# Shaping a minibinder against GrdX

The target is the GrdX protein from Eubacteriales, or possibly one domain of it. Its site combines a helical surface with neighbouring loops.

Target sequence: MFDLNKCILVTNNGRAASQYESSFGEIYLLTTYEEVLIKTRDLIYSHHKLLTHPQASSLKPNQTPYRSILLYSEGNRDNMDDIQLIEEAIGAFEKWSAVKRLPKYDEKILYDYQTIDLSMIENVIPKL

Starting minibinder: SESDAEKLIKYLRQLVKEGGLSPEEIIEKLRKYAKENLDEDSLGLVPILAEQVEGILKAAKLQ

Predicted starting complex, target first:
Amino acid sequence: MFDLNKCILVTNNGRAASQYESSFGEIYLLTTYEEVLIKTRDLIYSHHKLLTHPQASSLKPNQTPYRSILLYSEGNRDNMDDIQLIEEAIGAFEKWSAVKRLPKYDEKILYDYQTIDLSMIENVIPKL
Amino acid sequence: SESDAEKLIKYLRQLVKEGGLSPEEIIEKLRKYAKENLDEDSLGLVPILAEQVEGILKAAKLQ
């Protein structure tokens, strides 16, 4: 299976970075949703492998302020499929940001969005 | 106290454990549960969790 020490978490969710501080080989804590996508693209171009989809086709980027993506630091010699996935996610984000902004959420609601984002990571880890 | 996100995640885990439901059925049950049990301000959480039901894992061994 996958070696967690070779897994990379890219996230703008501070709670995810804190909770998994010792679980993965690298954690990139960024500020914005866009920064998460751009860092993920840089890693894919350096032949890291996507472990999770950066954007589900059924979900618009404008529905959550948080995104967490897991990658693997090796085994992606032919990275064309992953390049397509991340470029489609960035293109969707750019289209969305031109027409709509997320609401200003209070801290309680932001915390709940962070909790939902964390649940993705919790669901993925046992499957690696 | 248990937040609305925690309630929703717990309910999803129950649905998955019971088995026998399609992703579409799980998503519909999540929407109904949220409308009946959660604050209106928390309804936006449902689409985000529904994304996870539809599958977020990509690696070949996970398909």

All structures and binding changes here are computational predictions, not laboratory observations.

At the start, binder helices 1 and 3 lie against the target helix bearing D112, Y113, I116 and M120. Helix 3 also reaches the target loop running through A56, L59 and R67. Edits always name binder residues, and each variant is built on and compared with the baseline, the best design so far.

## The middle of helix 3

Problem: If D4Y and Q52L were the only differences from the baseline, would binding remain the same?

Solution: No, it is predicted to fall sharply. Binder Q52 hydrogen-bonds to target S119 and the backbone of I116 and M120, whereas leucine can only rest against S119 and M120. In helix 1, Y4 gains a backbone hydrogen bond to target D112. The pose shifts and binder R13 loses its salt bridge to target E122, so neither edit can be blamed alone.

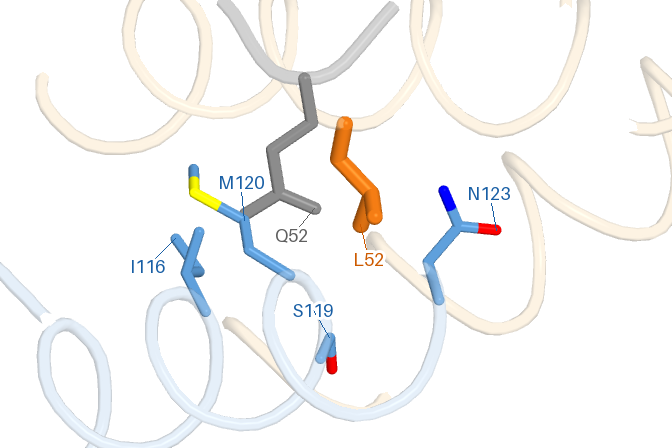
Q52L, with the old side chain gray, the new one orange, and target I116, S119, M120 and N123 blue. Dashes in these pictures mark polar contacts in a single prediction; the text counts only contacts that most of the models share.

Problem: Is the variant with E51D, Q52E and L57I a weaker or stronger partner for the target?

Solution: Weaker, by prediction. The shorter D51 hydrogen-bonds to target S58 but gives up the salt bridge to R67. Binder E52 loses glutamine's hydrogen bonds, and I57 lets go of target K127. Keeping a charge evidently need not keep its partner.

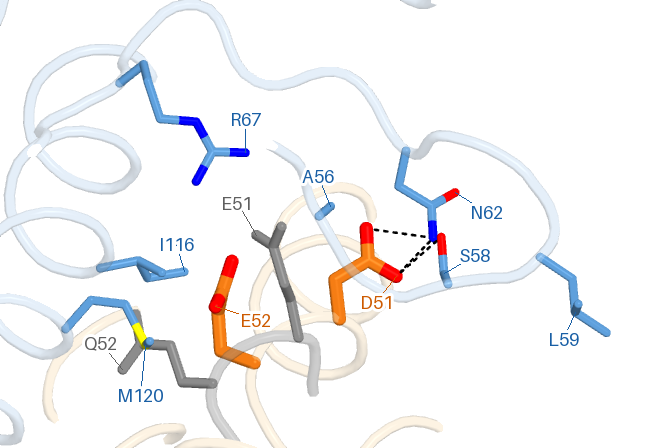
E51D and Q52E near target A56, S58, R67, I116 and M120.

Problem: What happens to binding when the binder carries Q52L and G55F?

Solution: Modelled binding deteriorates greatly. F55 adds a ring against target M120, N123 and V124, but position 52 loses its hydrogen bonds, and binder E51 loses its bond to the target's A56 backbone. The added bulk may disturb how the helix sits.

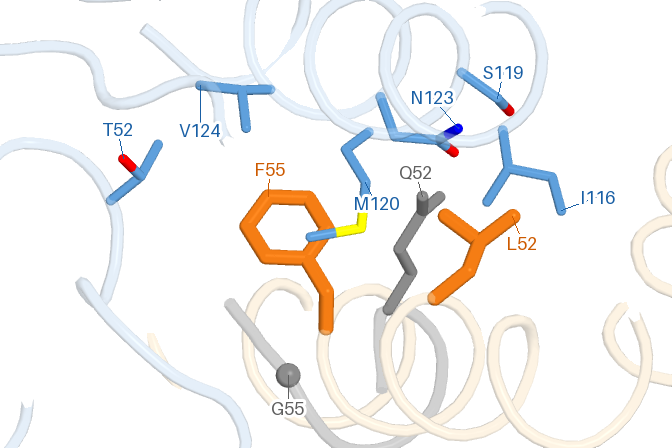
Q52L and G55F beside target S119, M120, N123 and V124.

## The N-terminus and the loop-facing side of helix 3

Problem: If S3T, D4Y and I48A were the only differences, would binding remain the same?

Solution: No, it is expected to increase, and all three edits enter the baseline. T3, just before helix 1, keeps serine's hydrogen bond to target D112 and adds packing against Y111. Binder Y4 only grazes the target. A48 still meets target Y113 and I116 but leaves L59 and T64. The pose shifts, perhaps because alanine leaves room, and binder A5 gains a backbone hydrogen bond to target D112. No single edit can take the credit.

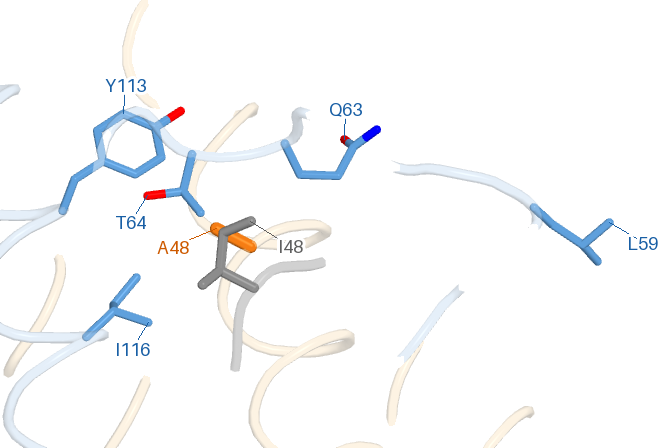
I48A among target L59, Q63, T64, Y113 and I116.

Problem: Is the variant with Y4F, E51Q and L62F a weaker or stronger partner?

Solution: Much weaker, the prediction suggests. Neutral Q51 loses both the salt bridge to target R67 and a hydrogen bond to Q55, a plausible cost. Binder F4 stays peripheral, while F62, near the C-terminus, trades most of leucine's contacts for target V124, K127 and L128.

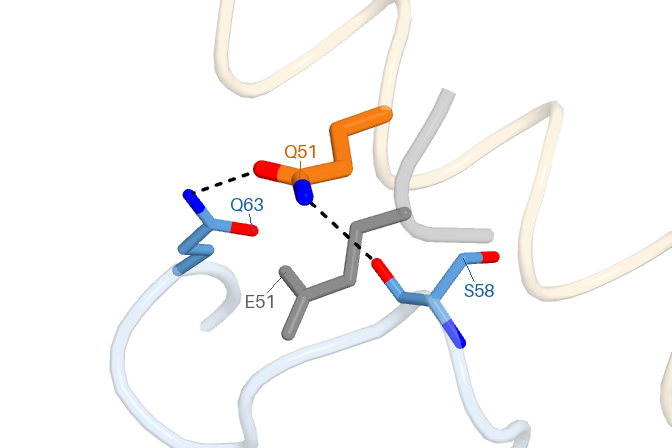
E51Q near target S58 and Q63, with the old binder laid onto the new pose.

Problem: What happens to binding with A5V and E51N?

Solution: Predicted binding drops steeply. No reliable pose emerges, so only the old contacts can guide us. Branched valine may crowd the spot where A5 meets target D112, T115 and I116, and asparagine has no charge to pair with target R67.

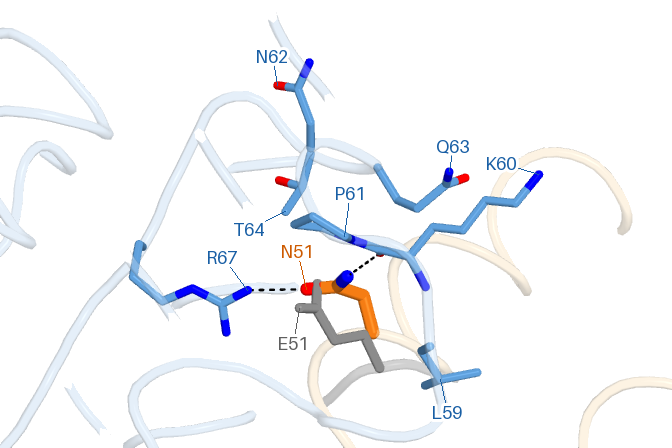
E51N by target L59, Q63, T64 and R67.

Problem: Would binding remain the same with Y4G, A5L and R13Y, all in helix 1?

Solution: No, computed binding decreases greatly. Y13 gains contacts with target S119 and N123, and L5 keeps alanine's packing partners. However, G4 makes no lasting contact, and binder positions 3 and 5 lose their hydrogen bonds to target D112. A bulky leucine beside a flexible glycine may unsettle the start of the helix.

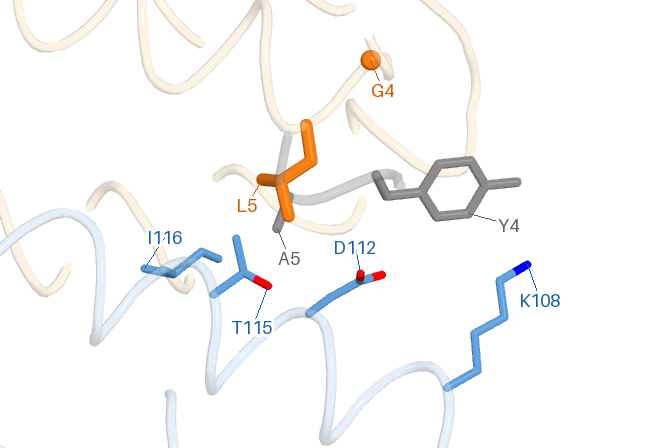
A5L and Y4G opposite target K108, D112, T115 and I116.

Problem: Do A48D and E51D make a weaker or stronger partner?

Solution: A far weaker one, as modelled. D48 puts a charge against target Y113 and I116, where shedding water is probably costly. In the shifted pose, D51 hydrogen-bonds to target S57 and S58 but again lacks the salt bridge to R67.

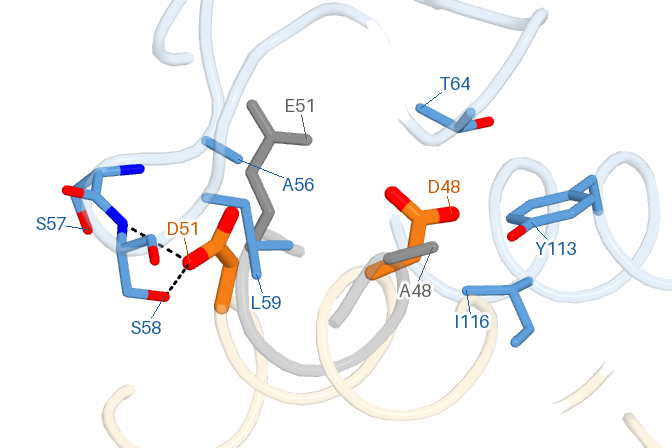
E51D and A48D with target S57, S58, T64, Y113 and I116.

Problem: What happens when the binder carries T3G and L45R?

Solution: Binding is predicted to deteriorate badly, and the pose is uncertain. Glycine removes the side chain that meets target Y111 and D112. Binder L45 lies against target D112, Y113 and I116, a largely nonpolar patch that may suit arginine poorly despite the acid.

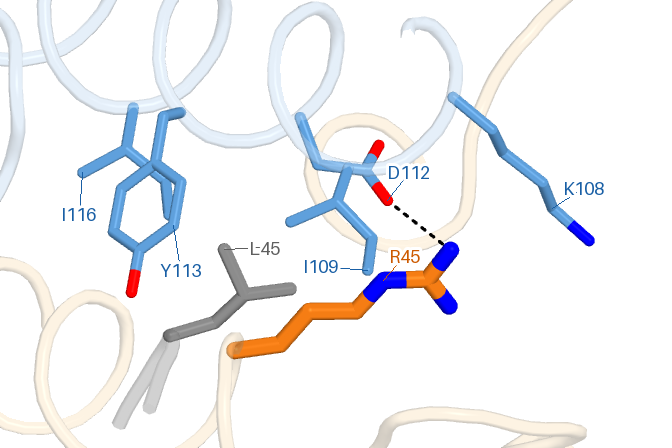
L45R near target I109, D112, Y113 and I116.

Problem: If E6Q, I9S and E51F were the only changes, would binding hold steady?

Solution: No, a large decrease is predicted. F51 spreads over the target loop from Q55 to R67 but cannot form a salt bridge. The small S9 loses isoleucine's packing against target T115 and S119, while binder position 6 stays marginal. Broader contact with the loop does not rescue this combination.

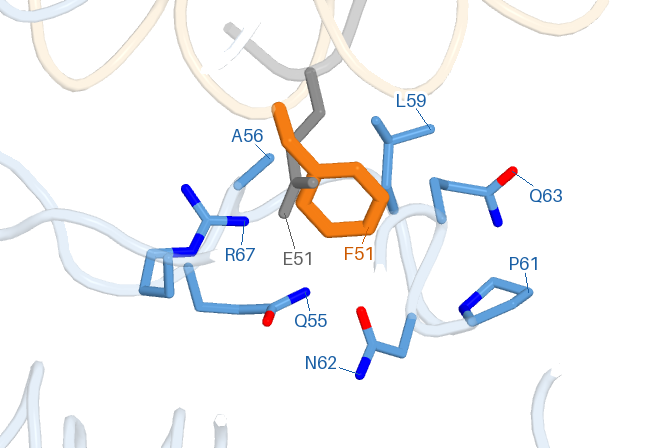
E51F with target Q55, A56, L59, P61 and R67.

## The C-terminal stretch of helix 3

Problem: Is the variant with E54M and L62M a weaker or stronger partner?

Solution: Apparently neither: predicted binding is about level, and the baseline stays. M54 loses contact with target A56 and S57, and M62 only brushes target K49, L50 and L51. Either the old contacts matter little, or gains elsewhere, such as binder Q52's renewed hydrogen bonds, offset them.

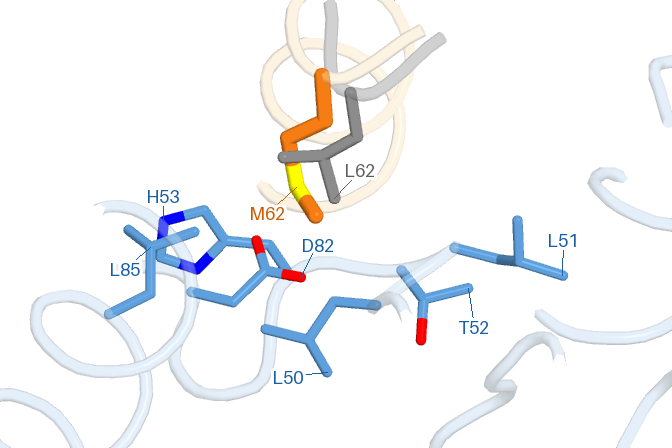
L62M near target L50, L51, T52 and H53.

Problem: What happens to binding with I9S and I56Y?

Solution: It worsens greatly in the prediction. S9 exchanges packing for a hydrogen bond to target S119. Binder Y56 keeps target N123 and reaches K127 but leaves M120. Both edits give up snug nonpolar contact, which may be the cost.

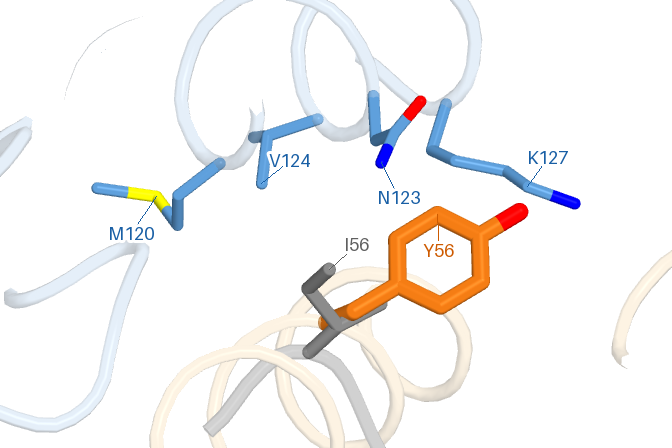
I56Y beside target M120, N123, V124 and K127.

Problem: Would binding remain the same with A5G, L45M and L62I?

Solution: No, it is expected to fall a long way. G5 keeps the backbone hydrogen bond to target D112 but has no methyl group to pack there. M45 retains leucine's partners and adds target I109, while I62 touches only target F2 and L51. Losing alanine's packing and helix preference is a plausible cause, though it is not isolated.

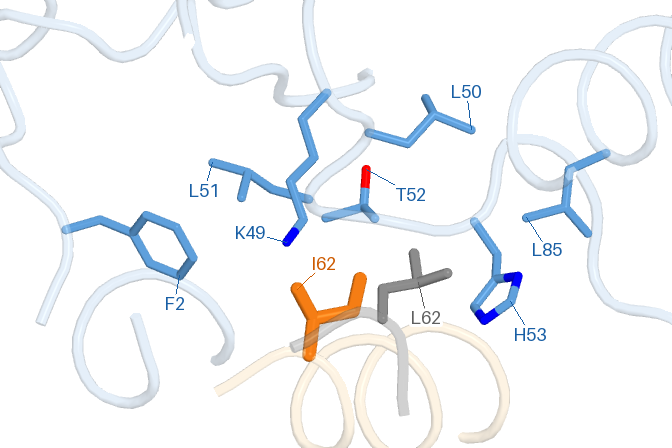
L62I among target F2, K49, L50, L51 and H53.

## Along the contact face of helix 3

Problem: Is the variant with P47N, E51Y and A59Q a weaker or stronger partner?

Solution: Weaker, as computed. N47 adds a hydrogen bond to target Q63, and binder Q59 stays against target T52. Y51 hydrogen-bonds to the target's loop backbone and to R67. These gains do not explain the decline, though tyrosine's hydrogen bond may be a poor substitute for the salt bridge.

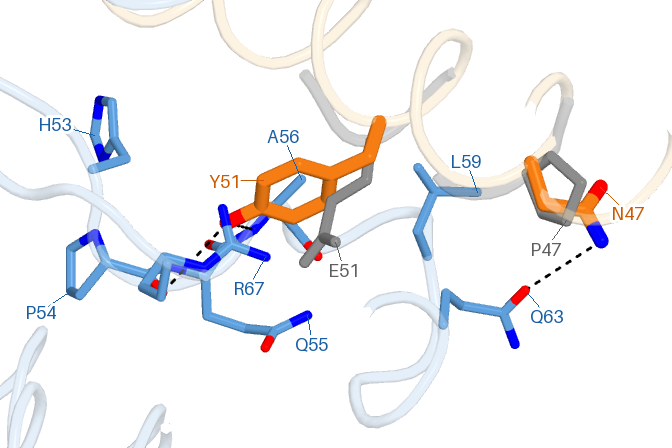
E51Y and P47N with target P54, Q55, A56, Q63 and R67.

Problem: What happens when the binder carries A5Q and L49K?

Solution: Predicted binding deteriorates severely, with no dependable pose to inspect. Both original side chains lie against target I116. Long polar replacements probably fit poorly around this hydrophobic residue, whose side chain offers them no hydrogen bonds.

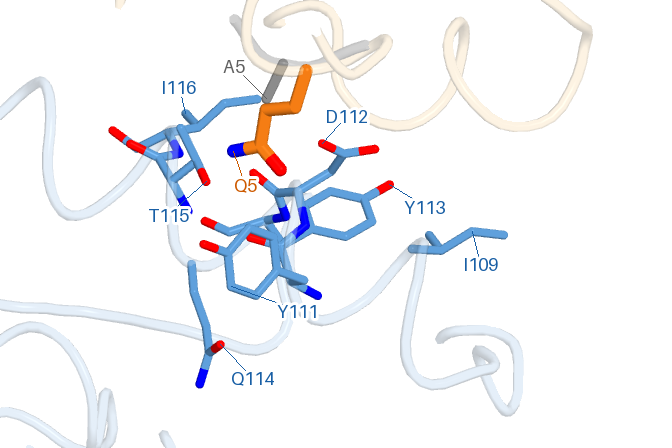
A5Q near target D112, T115 and I116, with the variant laid onto the baseline's pose.

Problem: If A48N and I56D were the only differences, would binding remain the same?

Solution: No, modelled binding decreases sharply. N48 keeps target I116 but exchanges Y113 for T64. D56 loses target N123 and sets a carboxylate against M120. Both edits press polar groups onto greasy side chains, probably at the price of lost hydration.

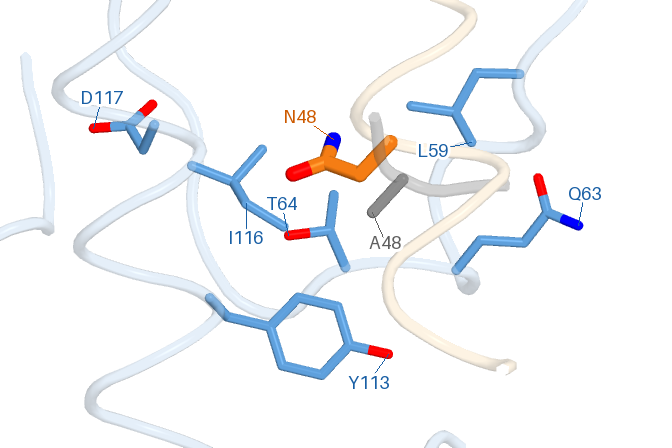
A48N among target L59, T64, Y113 and I116.

Problem: Do Q52L and I56L make a weaker or stronger partner?

Solution: A stronger one, as computed, and both edits enter the baseline. L52 lies against target S119 and M120, while L56 leaves M120 and only skims N123. The pose shifts, bringing binder A50 against target S58 and restoring binder E51's hydrogen bond to the target's A56 backbone. Why might Q52L fare differently now? Its companion edit differs, and the glutamine it replaces here only packs against target I116 and M120, so there are no hydrogen bonds to forfeit.

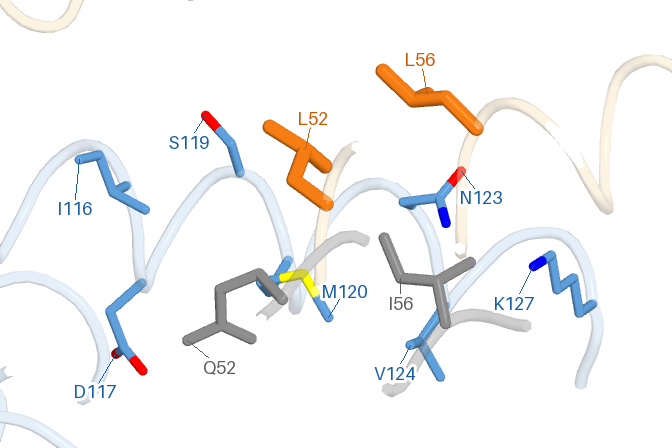
Q52L and I56L beside target I116, S119, M120 and N123.

Problem: What happens to binding with D41E and A50R?

Solution: A large loss is predicted. The longer E41 reaches target I109 but comes close to D106, where like charges may repel. R50 loses alanine's close fit with target S58, and neighbouring binder E51 loses its hydrogen bond to target A56 and its packing against L59.

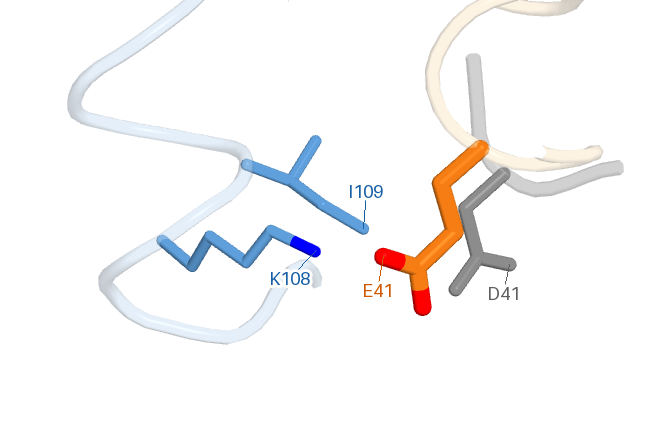
D41E near target K108 and I109.

Problem: Would binding remain the same with L49R and L56Y?

Solution: No, it is expected to drop steeply, and no trustworthy pose results. Arginine, like lysine earlier, brings charge to where L49 covers target I116. Tyrosine adds bulk where L56 skims target N123, but its share of the loss is unknown.

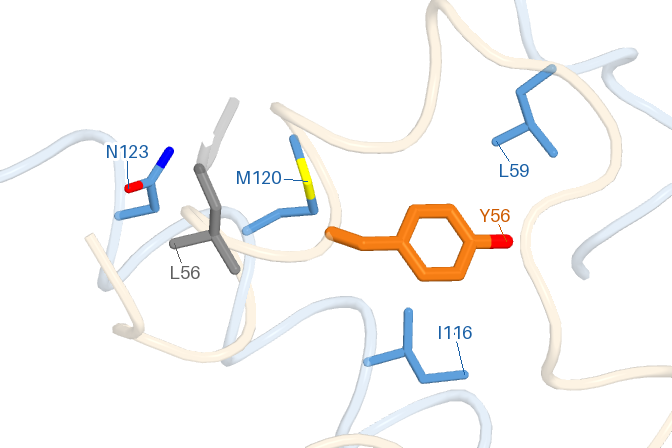
L56Y near target M120 and N123, with the variant laid onto the baseline's pose.

## The whole interface

The best design carries S3T, D4Y, I48A, Q52L and I56L. It is predicted to bind better than the starting design, and its interface is modelled with confidence.

Final sequence: SETYAEKLIKYLRQLVKEGGLSPEEIIEKLRKYAKENLDEDSLGLVPALAELVEGLLKAAKLQ

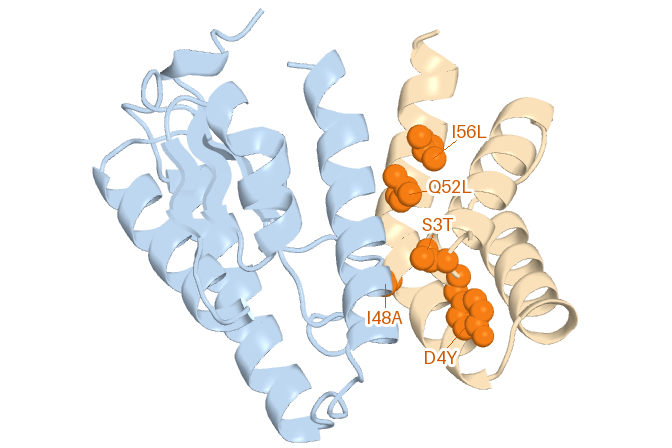
The final complex, with the target pale blue, the binder pale orange, and side chains that differ from the start as orange spheres.

So what does GrdX want from a binder? Because the edits come in groups, each lesson is an inference. The predictions favor nonpolar cover for target Y113 and I116: small alanines at binder positions 5 and 48, with the larger I9, L45 and L49 around them. At one edge, binder T3 and the backbone of A5 hydrogen-bond to target D112.

Facing the target loop, they favor glutamate at binder position 51, which has both the charge and the reach for target R67. Near target M120 and N123, they favor leucines at binder positions 52 and 56 together, in the presence of the earlier edits.

They disfavor charged or polar side chains at binder positions 45, 48 and 49, serine at 9, and tyrosine or aspartate at 56. They also argue against enlarging or shrinking binder A5, replacing E51, or extending an acid toward target D106.